Designing a minibinder against a DUF1798 family protein

The site on this target, a DUF1798 family protein from Bacilli, mixes aromatic and aliphatic side chains with acids, bases and glutamines. A binder there has to cover nonpolar surface without stranding polar groups away from water or a partner.

Target sequence: MLVWKQTTKLIEECEQCVARFWQMREEDRTPDFYGEVKPHADEIHMLLTEWQQEANQWIHRHQPKYMHTQQIASVSEAMEQFVVQSFYKETSKKRFLDAIHSTSYTLKNVERLLKEATQDAIEETND

Starting binder, a helical design of 82 residues: SPEEERLIRELAEVIREFLEAFAEGDRRRMIRLLDRFVRLLRQLSEMGMSEREIIEALKEVLPGINADDAFPMVIYFYARNR

Predicted structure:
């Protein structure tokens, strides 16, 4: 399922953002915006755009009780921001990590609901 | 030109404030600052300054900030919030 794979990739990016933030601070490094920040931010932006379309379509079709398009939009908005923030040692730690942890929790819930729906569909077909 | 220099100083202050808002994740303040940024850029461009000339002028009034990185980062966020 495409939206499931996309959700897993976004969860991995949350982990990468945390690691990148600490690496930039440990190295006291300023990134090359055109050489490393923009290419990665553009890649994640494209993934988020595609994921949001697929997730919203899935929500429309399945009408899940505990997942809404506003949560999908909030993930996209937060991630667009903290992906760029993760490159910069000047980023304030608490708000940045809180945003990532909150976003990661939402993504993990989405992943679980998608997995359960797939398993339920398989079980119904086998009956 | 004294008018160009005044606008460059104002643009530098906007960039400084944007970086503070960005570091804190203050999205609403970032959006307001992007509106000011674009207006100042348009004024400077209409006076004949190129993007490169603006960046070089900013370096003179933004000590401790790398305008080669900060300027394109602000442009990136403007493009995303259109």
């Amino acid at each position: 399922m495409l939206v499931w794979k996309q959700t897993t990739k976004l969860i991995e990016e949350c982990e990468q953002c945390v690691a990148r933030f600490w690496q930039m601070r440990e190295e006291d490094r300023t990134p090359d915006f055109y050489g490393e920040v923009k290419p990665h931010a553009d890649e994640i932006h494209m993934l988020l755009t595609e994921w949001q379309q697929e997730a919203n379509q899935w929500i429309h079709r399945h009408q899940p009780k505990y997942m809404h398009t506003q949560q999908i939009a909030s993930v996209s908005e937060a991630m667009e921001q903290f992906v760029v923030q993760s490159f910069y040692k000047e980023t304030s730690k608490k708000r940045f990590l809180d945003a990532i942890h909150s976003t990661s929790y939402t993504l993990k819930n989405v992943e679980r609901l998608l997995k359960e729906a797939t398993q339920d569909a398989i079980e119904e077909t086998n009956d | 030109s004294p008018e160009e220099e005044r606008l460059i100083r104002e643009l530098a202050e906007v960039i400084r404030e944007f970086l503070e808002a960005f570091a804190e994740g203050d999205r609403r303040r970032m959006i307001r600052l992007l509106d000011r940024f674009v207006r100042l850029l348009r004024q400077l461009s209409e006076m004949g300054m190129s993007e490169r000339e603006i960046i070089e002028a900013l370096k003179e009034v933004l000590p401790g900030i790398n305008a080669d990185d900060a300027f394109p980062m602000v442009i990136y966020f403007y493009a995303r919030n259109r």

All structures and effects on binding were computed, not measured, and reflect how a structure prediction model judged the interface. Each variant was made from the running best, initially the starting binder, and swaps always refer to binder residues.

1. A23Q/R80K changed A23 in helix 1, whose backbone hydrogen-bonded to that of target S92, and R80 in helix 4, which formed salt bridges with target D42 and E80 and contacted H45. The variant was predicted to bind much like the running best and was not kept. Q23 added contact with target E90, while K80 retained only a hydrogen bond to target H45, so gain and loss may have cancelled.

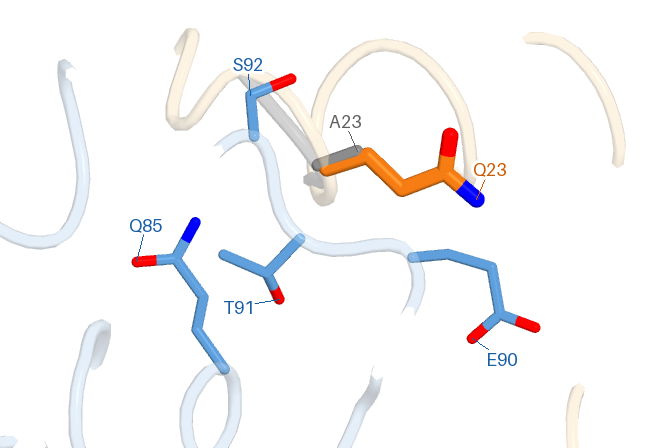
A23Q, with the old side chain gray, the new one orange, and target Q85, E90, T91 and S92 blue. Here and below, any dashes link polar atoms that lie close in one sampled model; the text follows the consensus of the predictions, so the two can differ.

2. In F22Y/E24R/D69N/P72L, the old F22 lay against target V84, Q85 and Y88, E24 and D69 hydrogen-bonded to target R95 and F33 respectively, and P72 rested on target F33 and Y34. The computed outcome for engagement was a large loss. The binder could not be placed reliably, leaving no contacts to explain why.

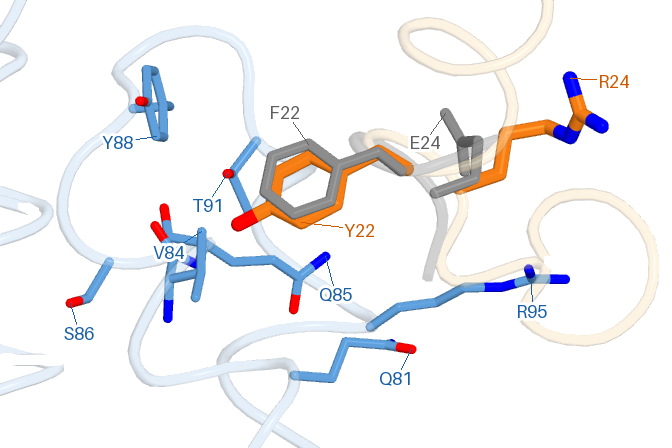
F22Y and E24R laid onto the earlier pose, near target V84, Q85, Y88 and R95.

3. A23N/D69M replaced the alanine bonded to target S92 and the aspartate that bonded to the target F33 backbone beside acidic D32. The modelled grip was looser than before. M69 reached target Y88, but N23 only grazed the target, and binder F22 left target V84 and Y88. These losses probably outweighed any relief from charge repulsion.

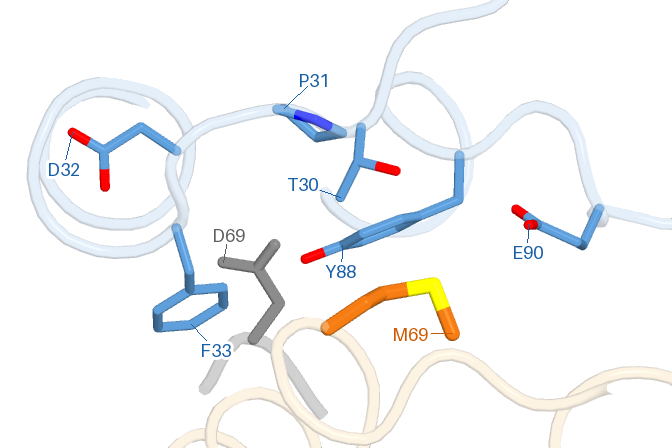
D69M near target D32, F33 and Y88.

4. F22L/D69S/Y76P/R80K altered F22, D69 and R80, which met target V84, F33 and H45 respectively, and Y76, which lay against target F33, K38 and A41 and hydrogen-bonded to D42. The predicted effect on binding was a reduction. The binder adopted another pose, with K80 pairing with target D32 and P76 scarcely in contact. Proline removes the aromatic ring and may have distorted helix 4, though its effect was not isolated.

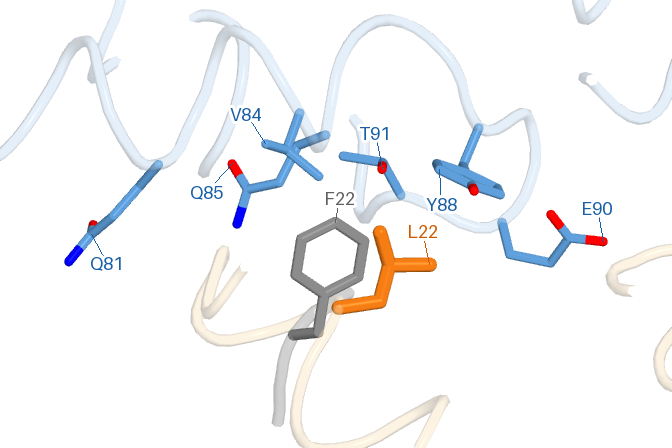
F22L near target V84, Q85 and Y88.

5. R27H/Y76V replaced the helix 2 arginine paired with target E77 and the tyrosine spanning target F33 to D42. This binder was predicted to bind far more loosely. No dependable pose emerged. Valine lacks tyrosine's reach and hydroxyl, a plausible cause, although R27H may have contributed.

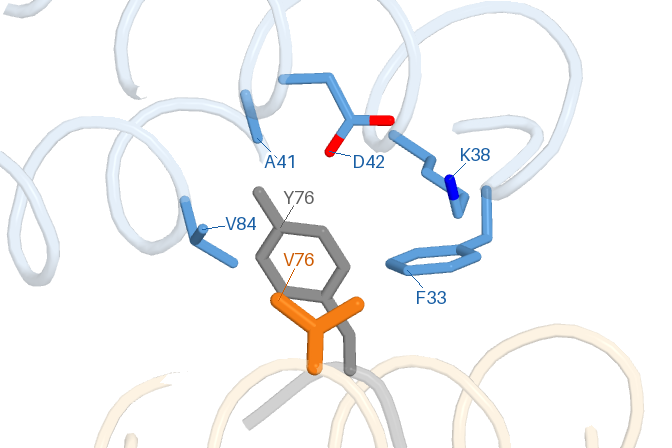
Y76V near target F33, K38, A41 and D42.

6. G25S added a side chain in the loop after helix 1, where the glycine backbone had bonded to target Q81. The computed outcome was an improvement, and the variant became the running best. S25 hydrogen-bonded to target Q85 and leaned on R95. A small hydroxyl side chain apparently suited this polar patch, even though binder F22 lost contact with target Y88.

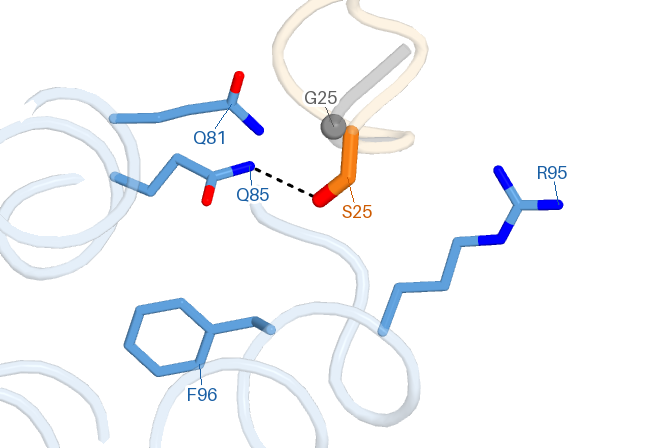
G25S near target Q81, Q85, R95 and F96.

7. F77Y added a hydroxyl to a helix 4 ring resting on target Q81 and V84. The predicted grip was looser than before. Y77 still met target V84 and bonded to the Q81 backbone, but binder R80 lost its salt bridge to target E80. The new bond may not have repaid the cost of taking the hydroxyl out of water.

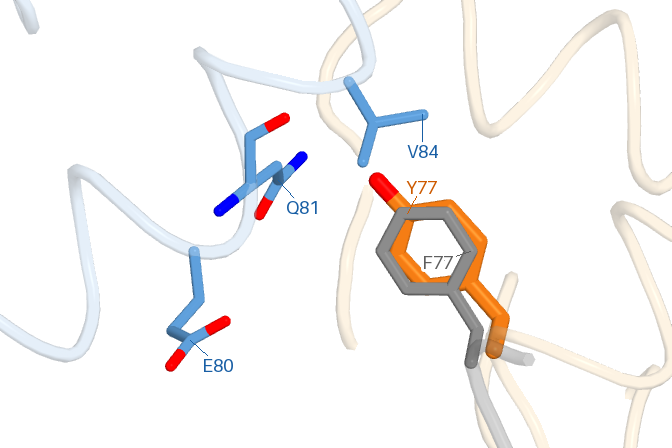
F77Y near target E80, Q81 and V84.

8. A23K/E24R/R27N/F77K changed the residues contacting target S92, R95, E77 and V84, respectively. The computed effect on binding was a large reduction. The complex had no reliable arrangement. Added positive charge near target R95 and a lysine at nonpolar V84 were both possible causes.

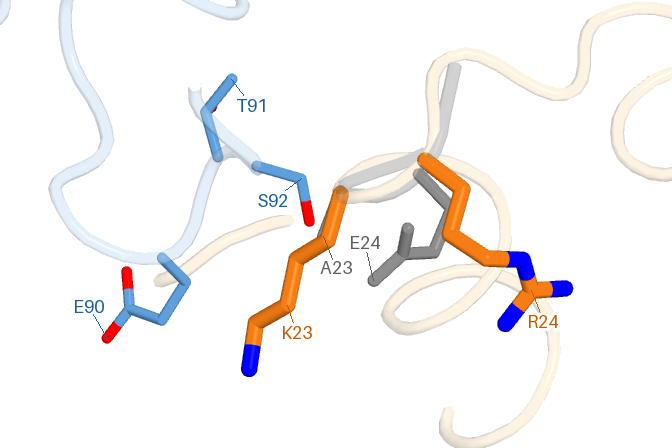
A23K and E24R laid onto the earlier pose, near target E90, T91 and S92.

9. In A23N/E24A/P72L/R80K, the old A23 and E24 bonded to target S92, P72 touched target F33 and Y34, and R80 engaged target H45 and E80. The variant was predicted to bind more loosely. A24 lost the bond to target S92, and K80 traded target E80 for D42, while N23 gained target E90 and L72 kept the proline's partners. These mixed changes pointed to no single cause.

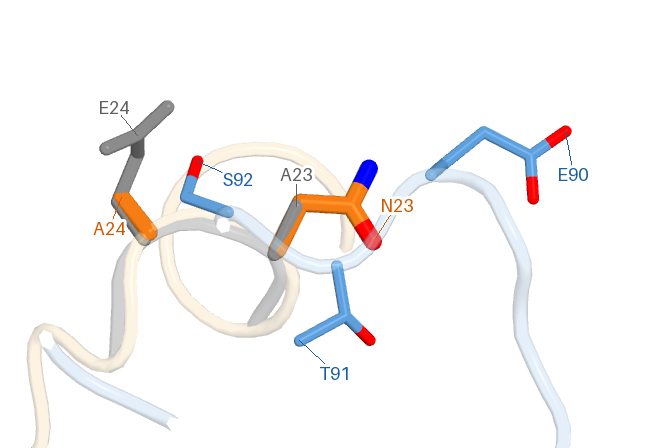
A23N and E24A near target E90, T91 and S92.

10. F22M/A23I/Y76E/R80V altered helix 1 where it met target V84, Q85 and S92, and helix 4 where it met target F33, D42, H45 and E80. The modelled outcome for engagement was a large loss. No trustworthy pose was found. Removing both aromatic rings and putting a glutamate near target D42 probably contributed.

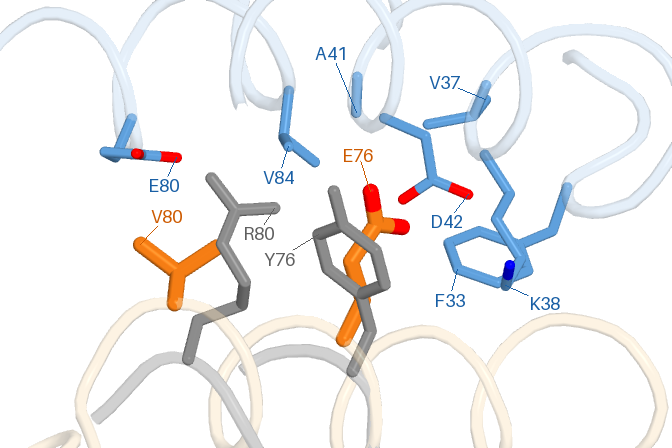
Y76E and R80V laid onto the earlier pose, near target F33, A41, D42 and E80.

11. A23G removed the methyl group from the residue whose backbone bonded to target S92. The predicted grip was looser than before. G23 kept the bond between the backbones but lost its other hydrogen bond to target S92. Glycine's flexibility may have loosened the end of helix 1.

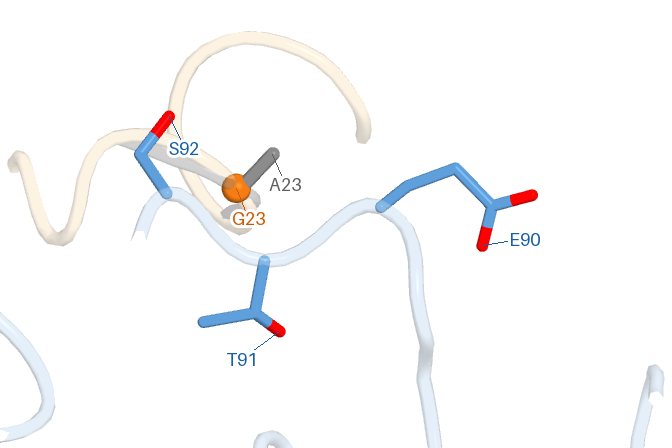
A23G near target E90, T91 and S92.

12. A23G/R80K combined that swap beside target S92 with a change to the arginine at target H45 and E80. Against the running best, the computed effect was a large reduction in binding. G23 held its bonds and K80 paired with target E80 but left H45, while binder Y76 lost its bond to the target A41 backbone. Since A23G alone cost less, lysine appeared to add harm here.

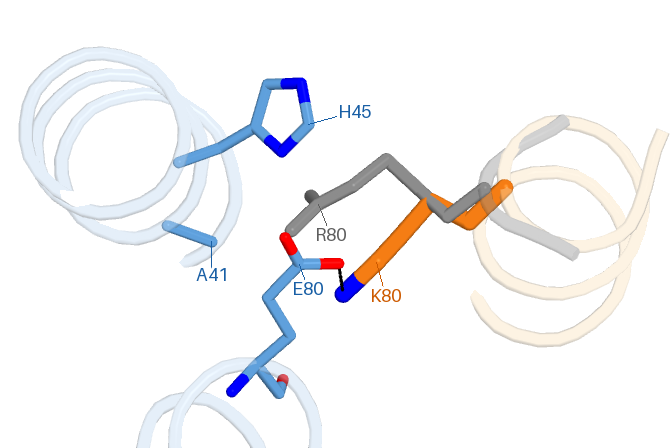
R80K near target A41, H45 and E80.

13. R27Y/R80L replaced the arginines that formed salt bridges with target E77 and E80. The variant was expected to bind about as well as the running best and was not kept. Y27 met target Q81 and hydrogen-bonded to Q85, while L80 lay against target H45 and E80. Those salt bridges therefore seemed replaceable by other contacts.

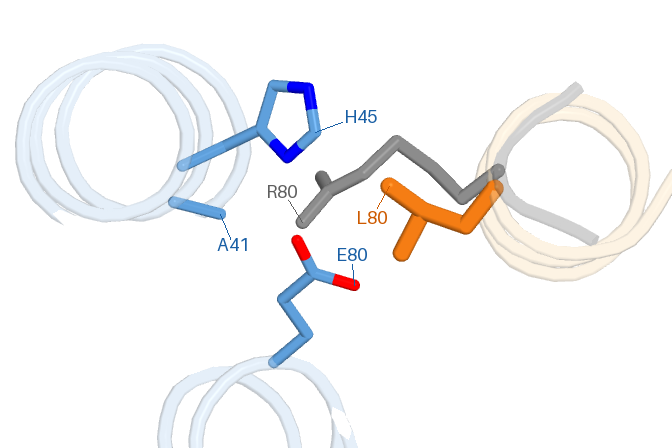
R80L near target A41, H45 and E80.

14. M73W enlarged a helix 4 residue nestled among target F33, V84 and Y88. The predicted outcome for engagement was a loss. W73 no longer touched target Y88, and binder Y76, F77 and R80 lost interactions with target A41, V84 and E80, respectively. The bulky indole probably displaced the helix.

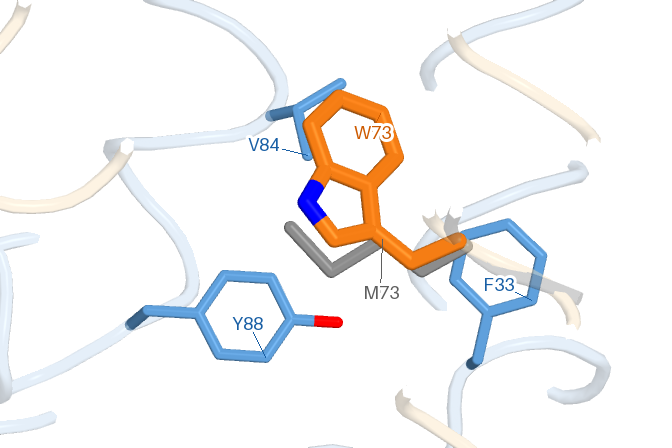
M73W near target F33, V84 and Y88.

15. P72G/M73L changed the proline on target F33 and Y34 and the methionine on target F33, V84 and Y88. The modelled grip was tighter than before, and both swaps joined G25S in the running best. G72 only brushed the target and L73 rested on target F33 alone, so the contacts did not explain the gain.

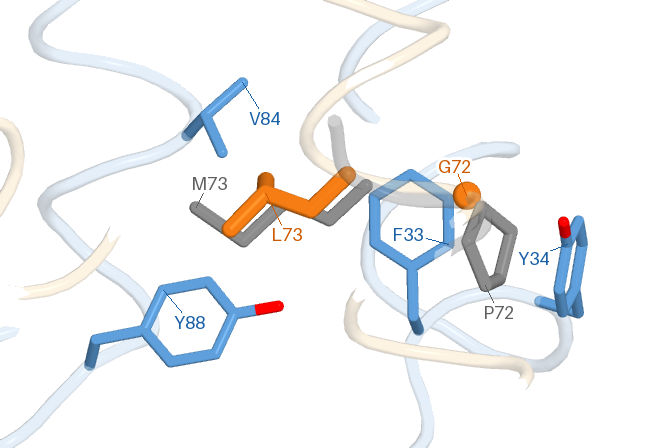
M73L and P72G near target F33, Y34, V84 and Y88.

16. E24A/R52E altered E24, whose backbone bonded to target R95, and R52 in helix 3, which had no lasting target contact. The predicted effect on binding was roughly neutral, and the running best stood. A24 kept the bond, presumably because it needed no side chain, and E52 likewise made no lasting contact.

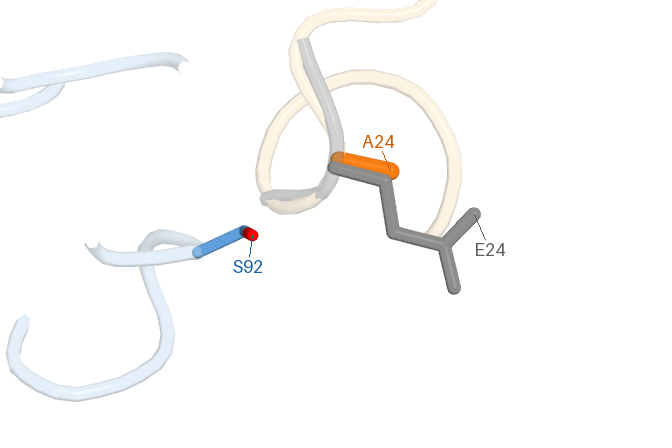
E24A near target S92.

17. D69S/R80K replaced the aspartate touching target F33 near D32 and the arginine engaging target D42, H45 and E80. This binder was predicted to bind more loosely. S69 kept only the bond to the target F33 backbone, K80 kept only the bridge to target E80, and binder Y76 left target V84. Sparser packing was a likely cause.

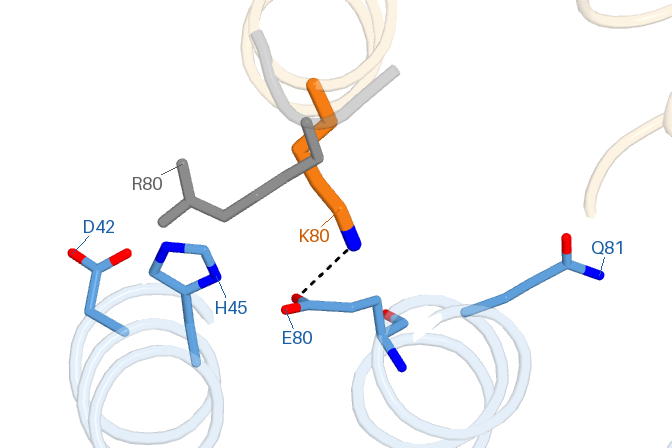
R80K near target D42, H45, E80 and Q81.

18. In E51D/D68R/F77M/R80L, the old E51 had no stable target contact, D68 grazed target Y34, F77 lay on target Q81 and V84, and R80 engaged target D42, H45 and E80. The computed outcome was an improvement, and all four swaps entered the running best. R68 settled against target Y34, M77 against V84 and L80 against E80, while D51 stayed unengaged. Arginine's long side chain may have suited the tyrosine ring, but no swap could be credited alone.

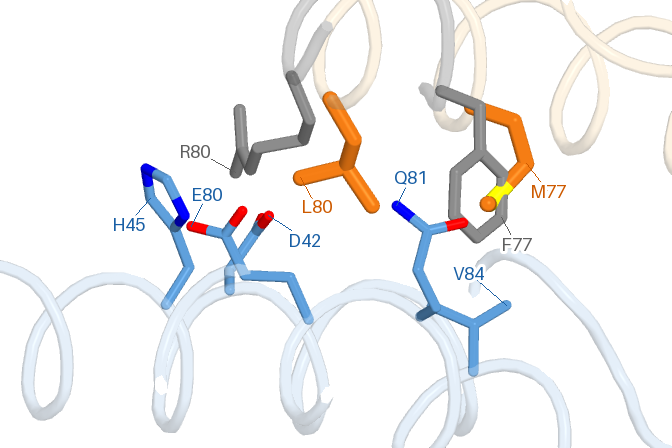
R80L and F77M near target H45, E80, Q81 and V84.

19. L73F put a ring where leucine touched target F33 and Y88. The predicted grip was far looser than before. F73 kept those partners and binder R27 regained its bridge to target E77, but binder F22, E24 and Y76 lost hydrogen bonds to target Q85, S92 and the D42 backbone, respectively. As with tryptophan, rigid bulk here probably unseated other parts of the interface.

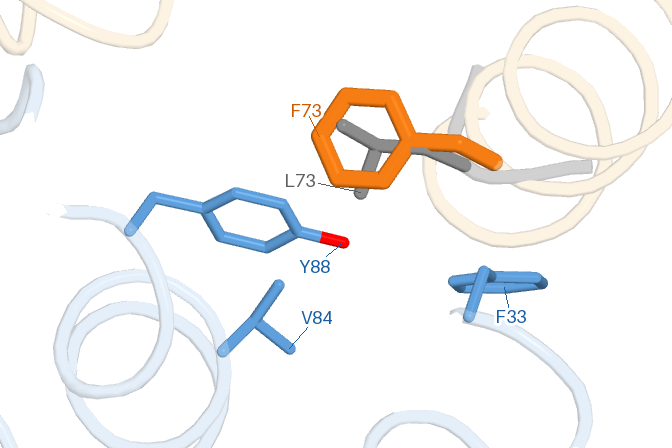
L73F near target F33, V84 and Y88.

The best design overall was variant 18, carrying G25S/E51D/D68R/P72G/M73L/F77M/R80L. It was predicted to bind far better than the starting binder, with a confidently modelled interface.

Final sequence: SPEEERLIRELAEVIREFLEAFAESDRRRMIRLLDRFVRLLRQLSEMGMSDREIIEALKEVLPGINARDAFGLVIYMYALNR

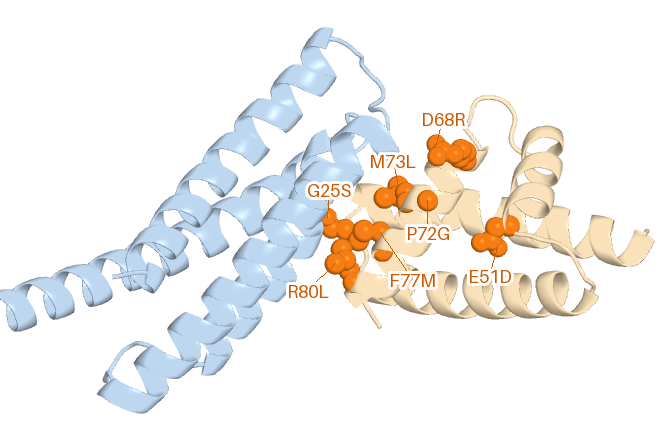
The final complex, with the target pale blue, the binder pale orange and side chains that differ from the start as orange spheres.

The predictions favored an interface carried by two parts of the binder. At the end of helix 1, F22 covered target V84, Q85 and Y88, A23 and E24 bonded to target S92, and the adjoining S25 engaged target Q85 and R95. That small polar side chain was the only gain isolated by a single swap. Along helix 4, Y76 set its ring among target F33, K38, A41 and V84 and bonded to D42. Around it, the favored design had nonaromatic hydrophobic residues at 73, 77 and 80, glycine at 72, arginine at 68 against target Y34, and aspartate at 69 against target F33 despite nearby D32.

The predictions argued against aromatic bulk at binder position 73, tyrosine at 77 and glycine at 23. Lysine at 80 never appeared in an improved variant, whereas arginine and leucine both served. Every variant that replaced F22, D69 or Y76 was predicted to bind less well, which favored keeping them, although each was changed only alongside other swaps.